# Nanobody substitutions at an acidic surface of SAMP2

The surface covered by the nanobody comprised a helix, a neighbouring strand and the adjoining loops of SAMP2, a ubiquitin-like modifier protein from Haloarculaceae. It was largely acidic, with aliphatic side chains lying among the carboxylates.

Target sequence: MDVTCEVLGGGTHELELDADATYGDVLEAVGLSTQEASVLVGDSPVPEDRRIEVDSVQVLRLIKGGATPGGT

Starting nanobody (VHH) sequence: QVQLQESGGGLVQAGGSLRLSCTTSGFTFEDYANSWFRQAPGEEREFVGRISRYGSAKRYADSVKGRFTISRDNAKNTFYLQMNSLKTEDTAVYYCAADEFFDDDPYWGQGTQVTVSS

This is the structural model for those sequences.
Amino acid sequence: MDVTCEVLGGGTHELELDADATYGDVLEAVGLSTQEASVLVGDSPVPEDRRIEVDSVQVLRLIKGGATPGGT
Amino acid sequence: QVQLQESGGGLVQAGGSLRLSCTTSGFTFEDYANSWFRQAPGEEREFVGRISRYGSAKRYADSVKGRFTISRDNAKNTFYLQMNSLKTEDTAVYYCAADEFFDDDPYWGQGTQVTVSS
Repeated sequence: MDVTCEVLGGGTHELELDADATYGDVLEAVGLSTQEASVLVGDSPVPEDRRIEVDSVQVLRLIKGGATPGGT
Repeated sequence: QVQLQESGGGLVQAGGSLRLSCTTSGFTFEDYANSWFRQAPGEEREFVGRISRYGSAKRYADSVKGRFTISRDNAKNTFYLQMNSLKTEDTAVYYCAADEFFDDDPYWGQGTQVTVSS
């Protein structure tokens, strides 16, 4: 299946994915690890091990030192 | 100890096809993703395509999409690049690269020349 991947602040890529592909496979296809980036669907992060059920995703690169703790 | 060796390059007429192979040793093949790059004289190295560790995800440069197919064979520890409908603009040295998903320091082959004549 074909999935459009927008790396935020980067380029847009057309990916070729197997039917059982997960969101982690998106990161692998663009050369990022889960420590470096998160996959978003409709502005919400998705688990890397969840099967892809959409045809468009965004990838947000994680910026070290961008402290947005869940409580301050 | 790690070795990546490209083969299958050569001279081909425009519109023709070639299949590049990248035979590997010295690492656990299934832990590595494969990327192909190319470089023409006087130009920067250009991304061609990438295949994930299990082959479940592929990405291609716009300039080759629909003409090139990347694949891998875990039984032979080999990465492949099938190049169809070749154009003179595809003339370059083609490099095989392998990297672990969690490590940005890829291993590189020495390259194989592909020359497309009109």

All structures and binding effects described here were computed, and would have to be confirmed by experiment. Residues were numbered sequentially along each chain, without an antibody numbering scheme.

In the starting model, the binder's CDR2 lay across the target helix at D25, E28 and A29 and made backbone hydrogen bonds with target E16 and D18. CDR3 reached the helix and the following loop around target S33. Each round compared one substitution with the parent sequence, meaning the best design up to that point.

## CDR2 against the target helix

In round 1, S to R at position 52 was predicted to destabilize the complex severely. Binder S52 had rested against target E28, whereas the variant could not be placed on the target with confidence. Arginine can pair with glutamate, but its long side chain probably lacked room here.

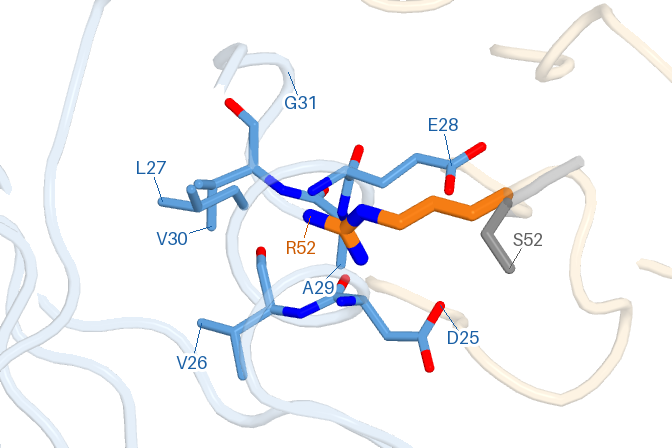
S to R at binder position 52, overlaid on the earlier pose, with the old side chain in gray, the new one in orange and target residues D25 to G31 in blue. Each close-up shows one of several predicted models, with close polar atoms joined by dashes; the text follows the consensus of the predictions, so the two can differ.

Round 2 introduced A to V at position 57 and gave a much poorer predicted binder. The alanine methyl group had lain against target D25, and no reliable binding mode emerged with valine. Branching so close to the backbone may have held CDR2 away from the helix.

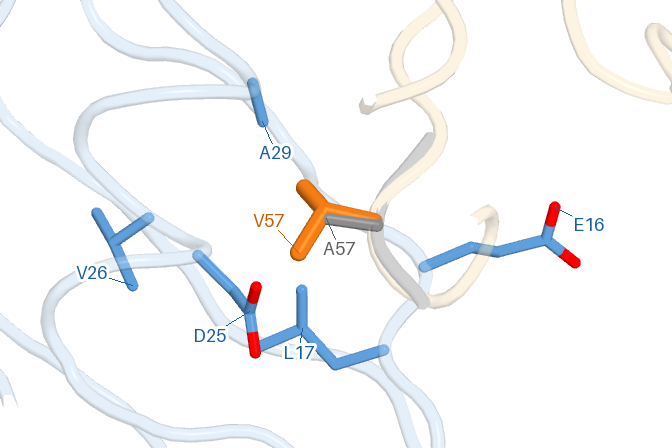
A to V at binder position 57, overlaid on the earlier pose, with target L17, D25 and A29.

Substituting S to E at position 52, in round 3, sharply weakened predicted binding. The serine's contact with target E28 gave way to an uncertain arrangement of the two chains. Charge repulsion could have contributed, but because arginine had also fared badly, size was the likelier common cause.

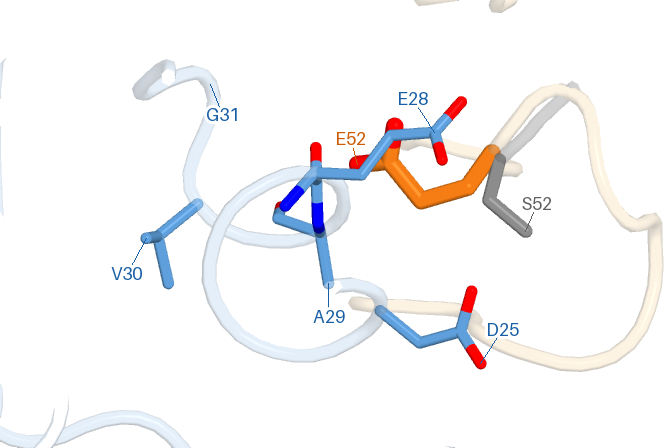
S to E at binder position 52, overlaid on the earlier pose, with target D25, E28 and A29.

In round 4, A to L at position 57 was predicted to be strongly destabilizing. Alanine had fitted against target D25, but leucine yielded no dependable model of the complex. Since leucine branches farther out than valine, the difficulty appeared to be added volume in general.

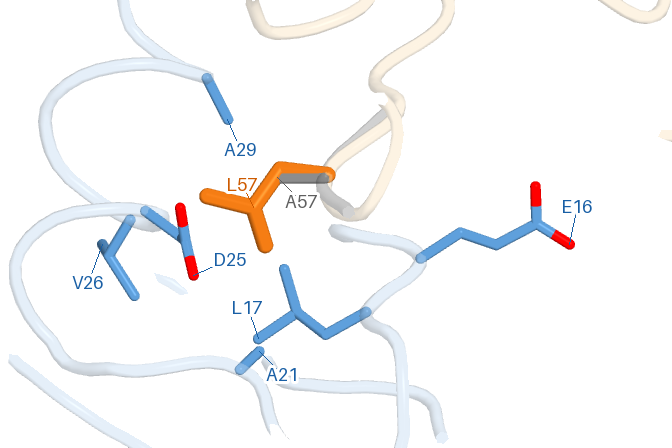
A to L at binder position 57, overlaid on the earlier pose, with target L17, A21, D25 and A29.

Round 5, R to Y at position 50, produced a far poorer predicted binder. The arginine had donated a hydrogen bond to the backbone of target E28 and leaned on A29, while the variant's placement was unresolved. A rigid, neutral ring presumably could not reproduce the reach of arginine or its attraction to an acidic surface.

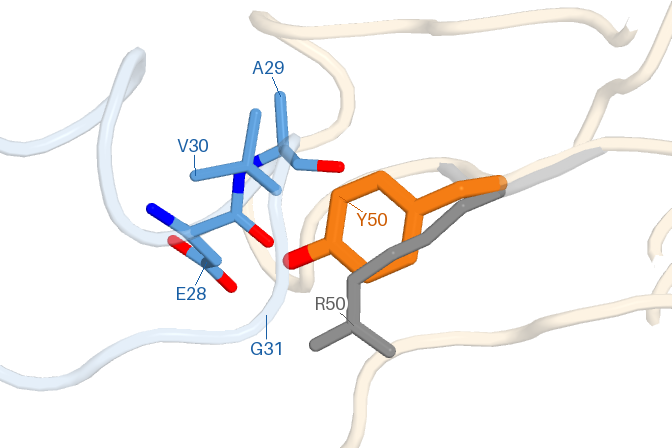
R to Y at binder position 50, overlaid on the earlier pose, with target E28 to G31.

With S to H at position 52, round 6 brought a large loss of predicted stability. Unlike serine, histidine supported no credible pose beside target E28. Basic, acidic and aromatic replacements had now behaved alike, which pointed to a steric limit. The starting design remained the parent sequence.

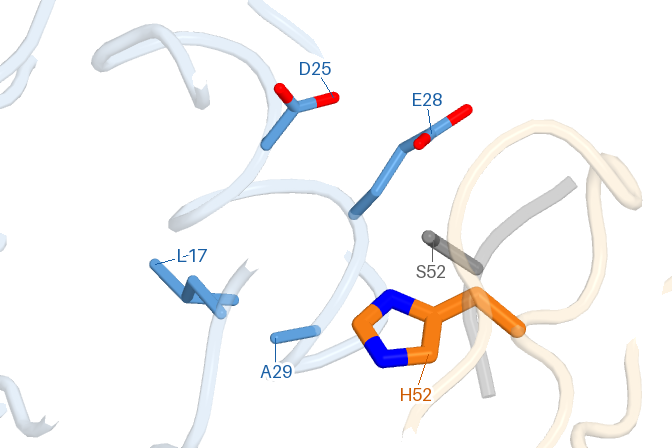
S to H at binder position 52, with target L17, D25, E28 and A29.

## CDR3 beside the target loop

In round 7, F to G at position 102 was predicted to stabilize the complex, and it was carried forward. The phenylalanine had pressed against target S33, whereas glycine only grazed S33 and E36. These contacts did not explain the gain by themselves. A large hydrophobic ring may have suited the polar loop poorly, or glycine may have let CDR3 settle with less strain.

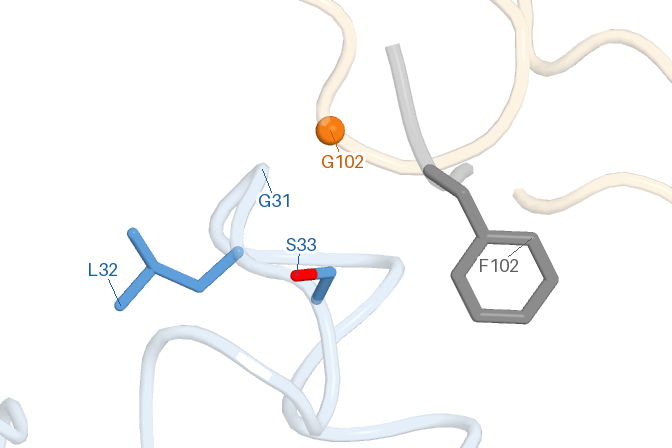
F to G at binder position 102, with the old binder overlaid on the new pose beside target G31, L32 and S33.

## CDR2 between the helix and the strand

Round 8 tested A to P at position 57, which made a much poorer predicted binder than the new parent sequence. Alanine had contacted target D25, but the proline variant had no well-defined position on the target. Besides adding bulk, the ring may have distorted the segment in which binder S56 and K58 bonded to the target backbone.

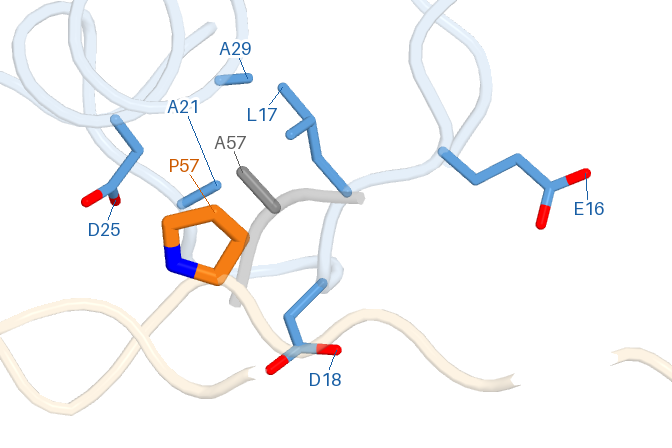
A to P at binder position 57, with target E16, D18, D25 and A29.

In round 9, A to W at position 57 greatly lowered the predicted stability of the complex. No trustworthy pose was obtained once an indole replaced the methyl group next to target D25. Together with valine, leucine and proline, this suggested a space that admitted little more than alanine.

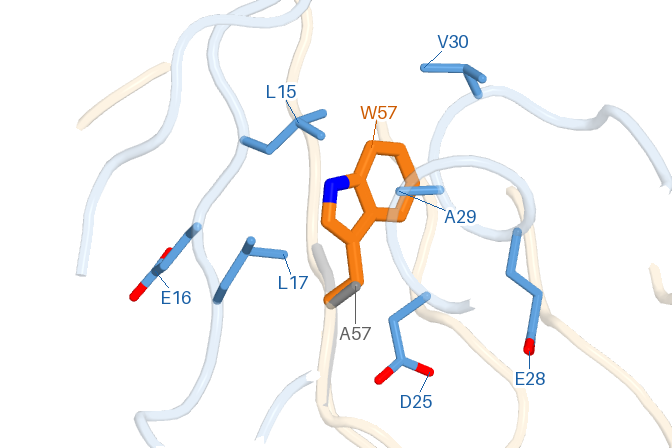
A to W at binder position 57, overlaid on the earlier pose, with target L15, L17, D25 and A29.

The substitution in round 10, R to P at position 59, was predicted to destabilize the complex heavily. The arginine had spanned strand and helix, touching target H13, L15 and V30 and hydrogen bonding to the backbone of A29. The variant could not be docked reliably, plausibly because proline offered neither that length nor a donor group and also constrained the backbone.

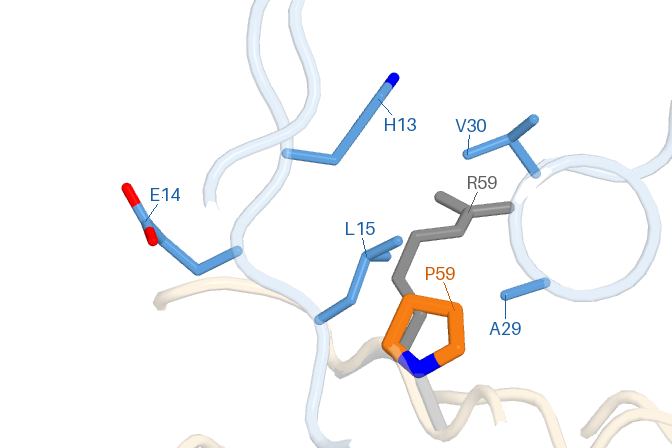
R to P at binder position 59, overlaid on the earlier pose, with target H13, L15, A29 and V30.

## CDR3 and CDR2 on the flanks of the helix

Round 11, F to L at position 101, gave a better predicted binder, which became the parent sequence. Just before this change, the phenylalanine had contacted target E28 and S33, and leucine kept only the contact with E28. The smaller, more flexible side chain may have fitted the aliphatic part of that glutamate more comfortably, although the contacts alone did not establish this.

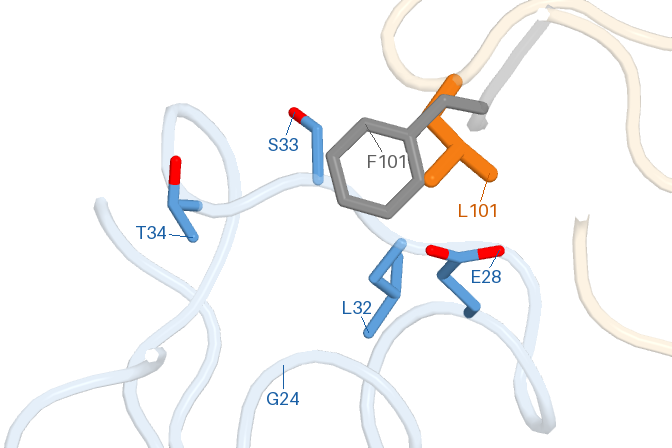
F to L at binder position 101, with target E28, L32 and S33.

In round 12, S to T at position 56 left predicted binding essentially unchanged, and the parent sequence kept serine. Both residues lay against target D18, shared a backbone hydrogen bond with it and formed a hydrogen bond to D25. Threonine preserved the hydroxyl group, and its extra methyl apparently mattered little.

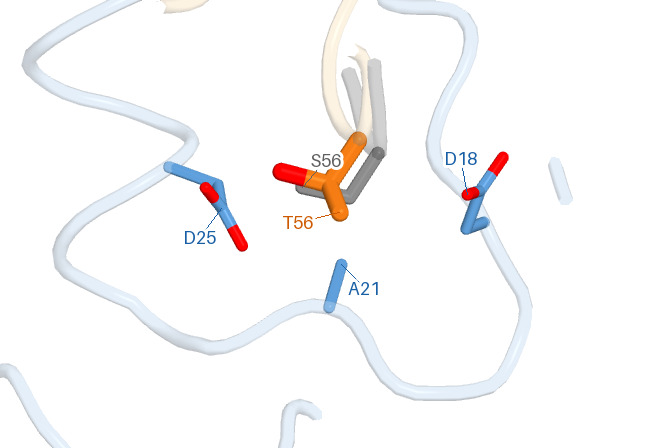
S to T at binder position 56, with target D18, A21 and D25.

Round 13 made the substitution L to K at position 101, which was predicted to destabilize the complex and was not retained. Leucine had rested on target E28, whereas lysine merely brushed S33 and formed no salt bridge. Nonpolar packing thus seemed more useful here than a positive charge, despite the acidic surroundings.

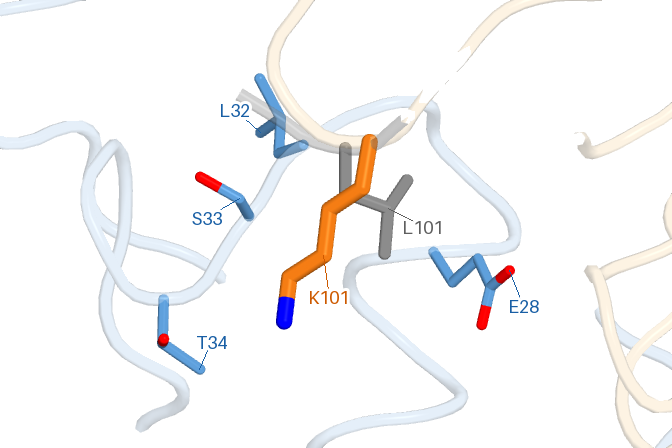
L to K at binder position 101, with target E28, L32, S33 and T34.

## CDR2 around target E28

In round 14, R to S at position 53 yielded a poorer predicted binder. Serine kept the backbone hydrogen bond to target E28 and added a side-chain hydrogen bond, but the arginine's salt bridge and packing with E28 were lost. Neither the new bond nor a new contact between binder S56 and target A21 appeared to compensate.

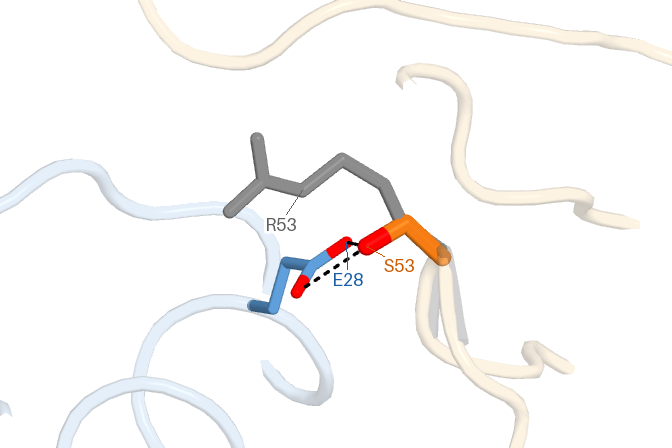
R to S at binder position 53, with target E28.

Round 15, R to P at position 53, was predicted to destabilize the complex drastically, and the binding mode became uncertain. Proline lacks both the charge needed for the salt bridge to target E28 and the amide hydrogen that a backbone donates. The milder effect of serine suggested that the backbone bond, or the loop shape supporting it, mattered in its own right.

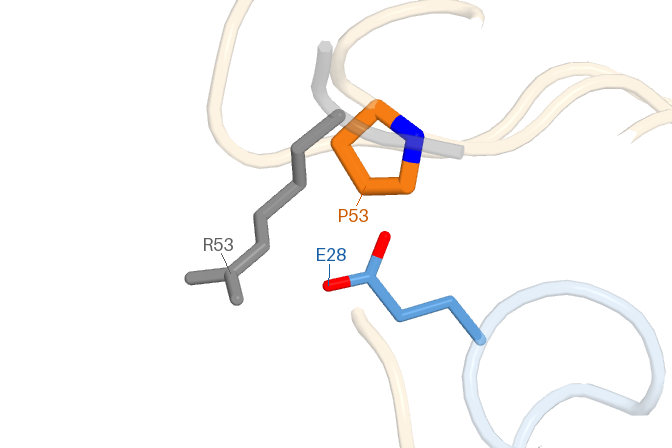
R to P at binder position 53, with target E28.

Round 16 repeated S to R at position 52, now in the parent sequence carrying G102 and L101, and gave a far poorer predicted binder. Serine had still been in contact with target E28, and arginine again allowed no convincing pose. The CDR3 substitutions had apparently not relieved the crowding inferred at this position.

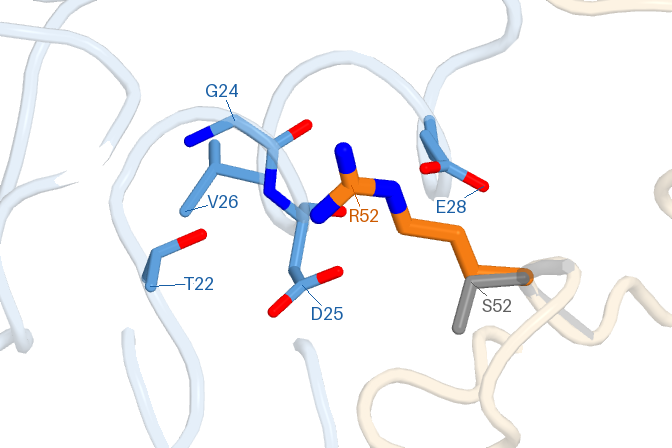
S to R at binder position 52, overlaid on the earlier pose, with target G24, D25 and E28.

In round 17, S to G at position 52 was predicted to stabilize the complex greatly, and it was retained. Glycine made only glancing contact with target E28, where serine had packed. Elsewhere, binder Y54 gained contact with target E28, binder A57 with target A29 and binder L101 with target L32, while binder R59 lost contact with target V30. Removing the side chain probably let the surrounding loops seat more closely on the helix, consistent with the cost of every larger residue tested.

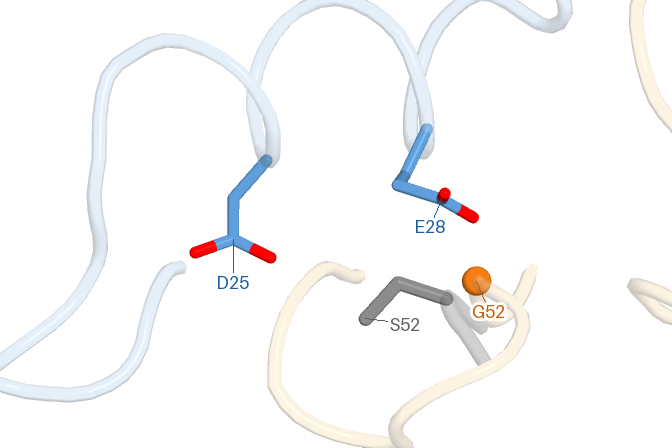
S to G at binder position 52, with target D25 and E28.

## The assembled interface

The highest-ranked variant combined S to G at position 52, F to L at position 101 and F to G at position 102. It was a far better predicted binder than the starting design, and its interface was modelled with confidence.

Final nanobody sequence: QVQLQESGGGLVQAGGSLRLSCTTSGFTFEDYANSWFRQAPGEEREFVGRIGRYGSAKRYADSVKGRFTISRDNAKNTFYLQMNSLKTEDTAVYYCAADELGDDDPYWGQGTQVTVSS

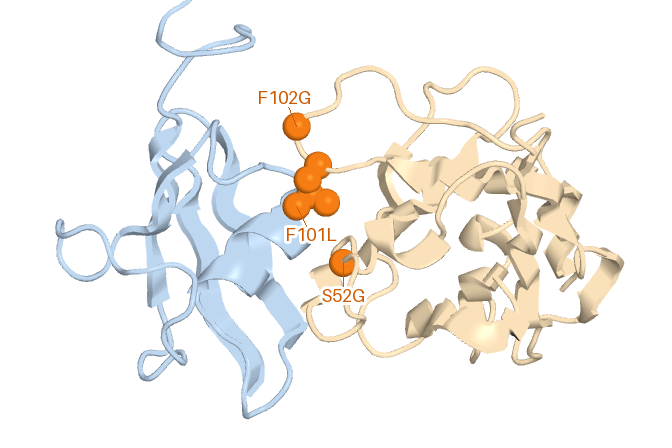
The whole final complex, with the target in pale blue, the binder in pale orange and the substituted positions 52, 101 and 102 as orange spheres.

The predictions favored an interface centred on target E28 and carried mainly by CDR2. Binder R53 supplied a salt bridge and a backbone hydrogen bond to that glutamate, while binder Y54 and L101 lay against it. Long hydrogen-bond donors at binder positions 50 and 59, both arginine, reached the helix backbone at target E28 and A29. Binder S56 and K58 paired with the backbone of target D18 and E16, and either serine or threonine served at position 56.

Close to the helix, the predictions favored very small binder residues, with glycine at position 52 and alanine at position 57. In CDR3 they preferred glycine to phenylalanine at position 102, and an aliphatic leucine to phenylalanine or lysine at position 101, where it finally contacted target E28, G31 and L32. They argued against added bulk at binder positions 52 and 57, against proline at positions 53, 57 and 59, and against each tested replacement of the arginines at positions 50, 53 and 59.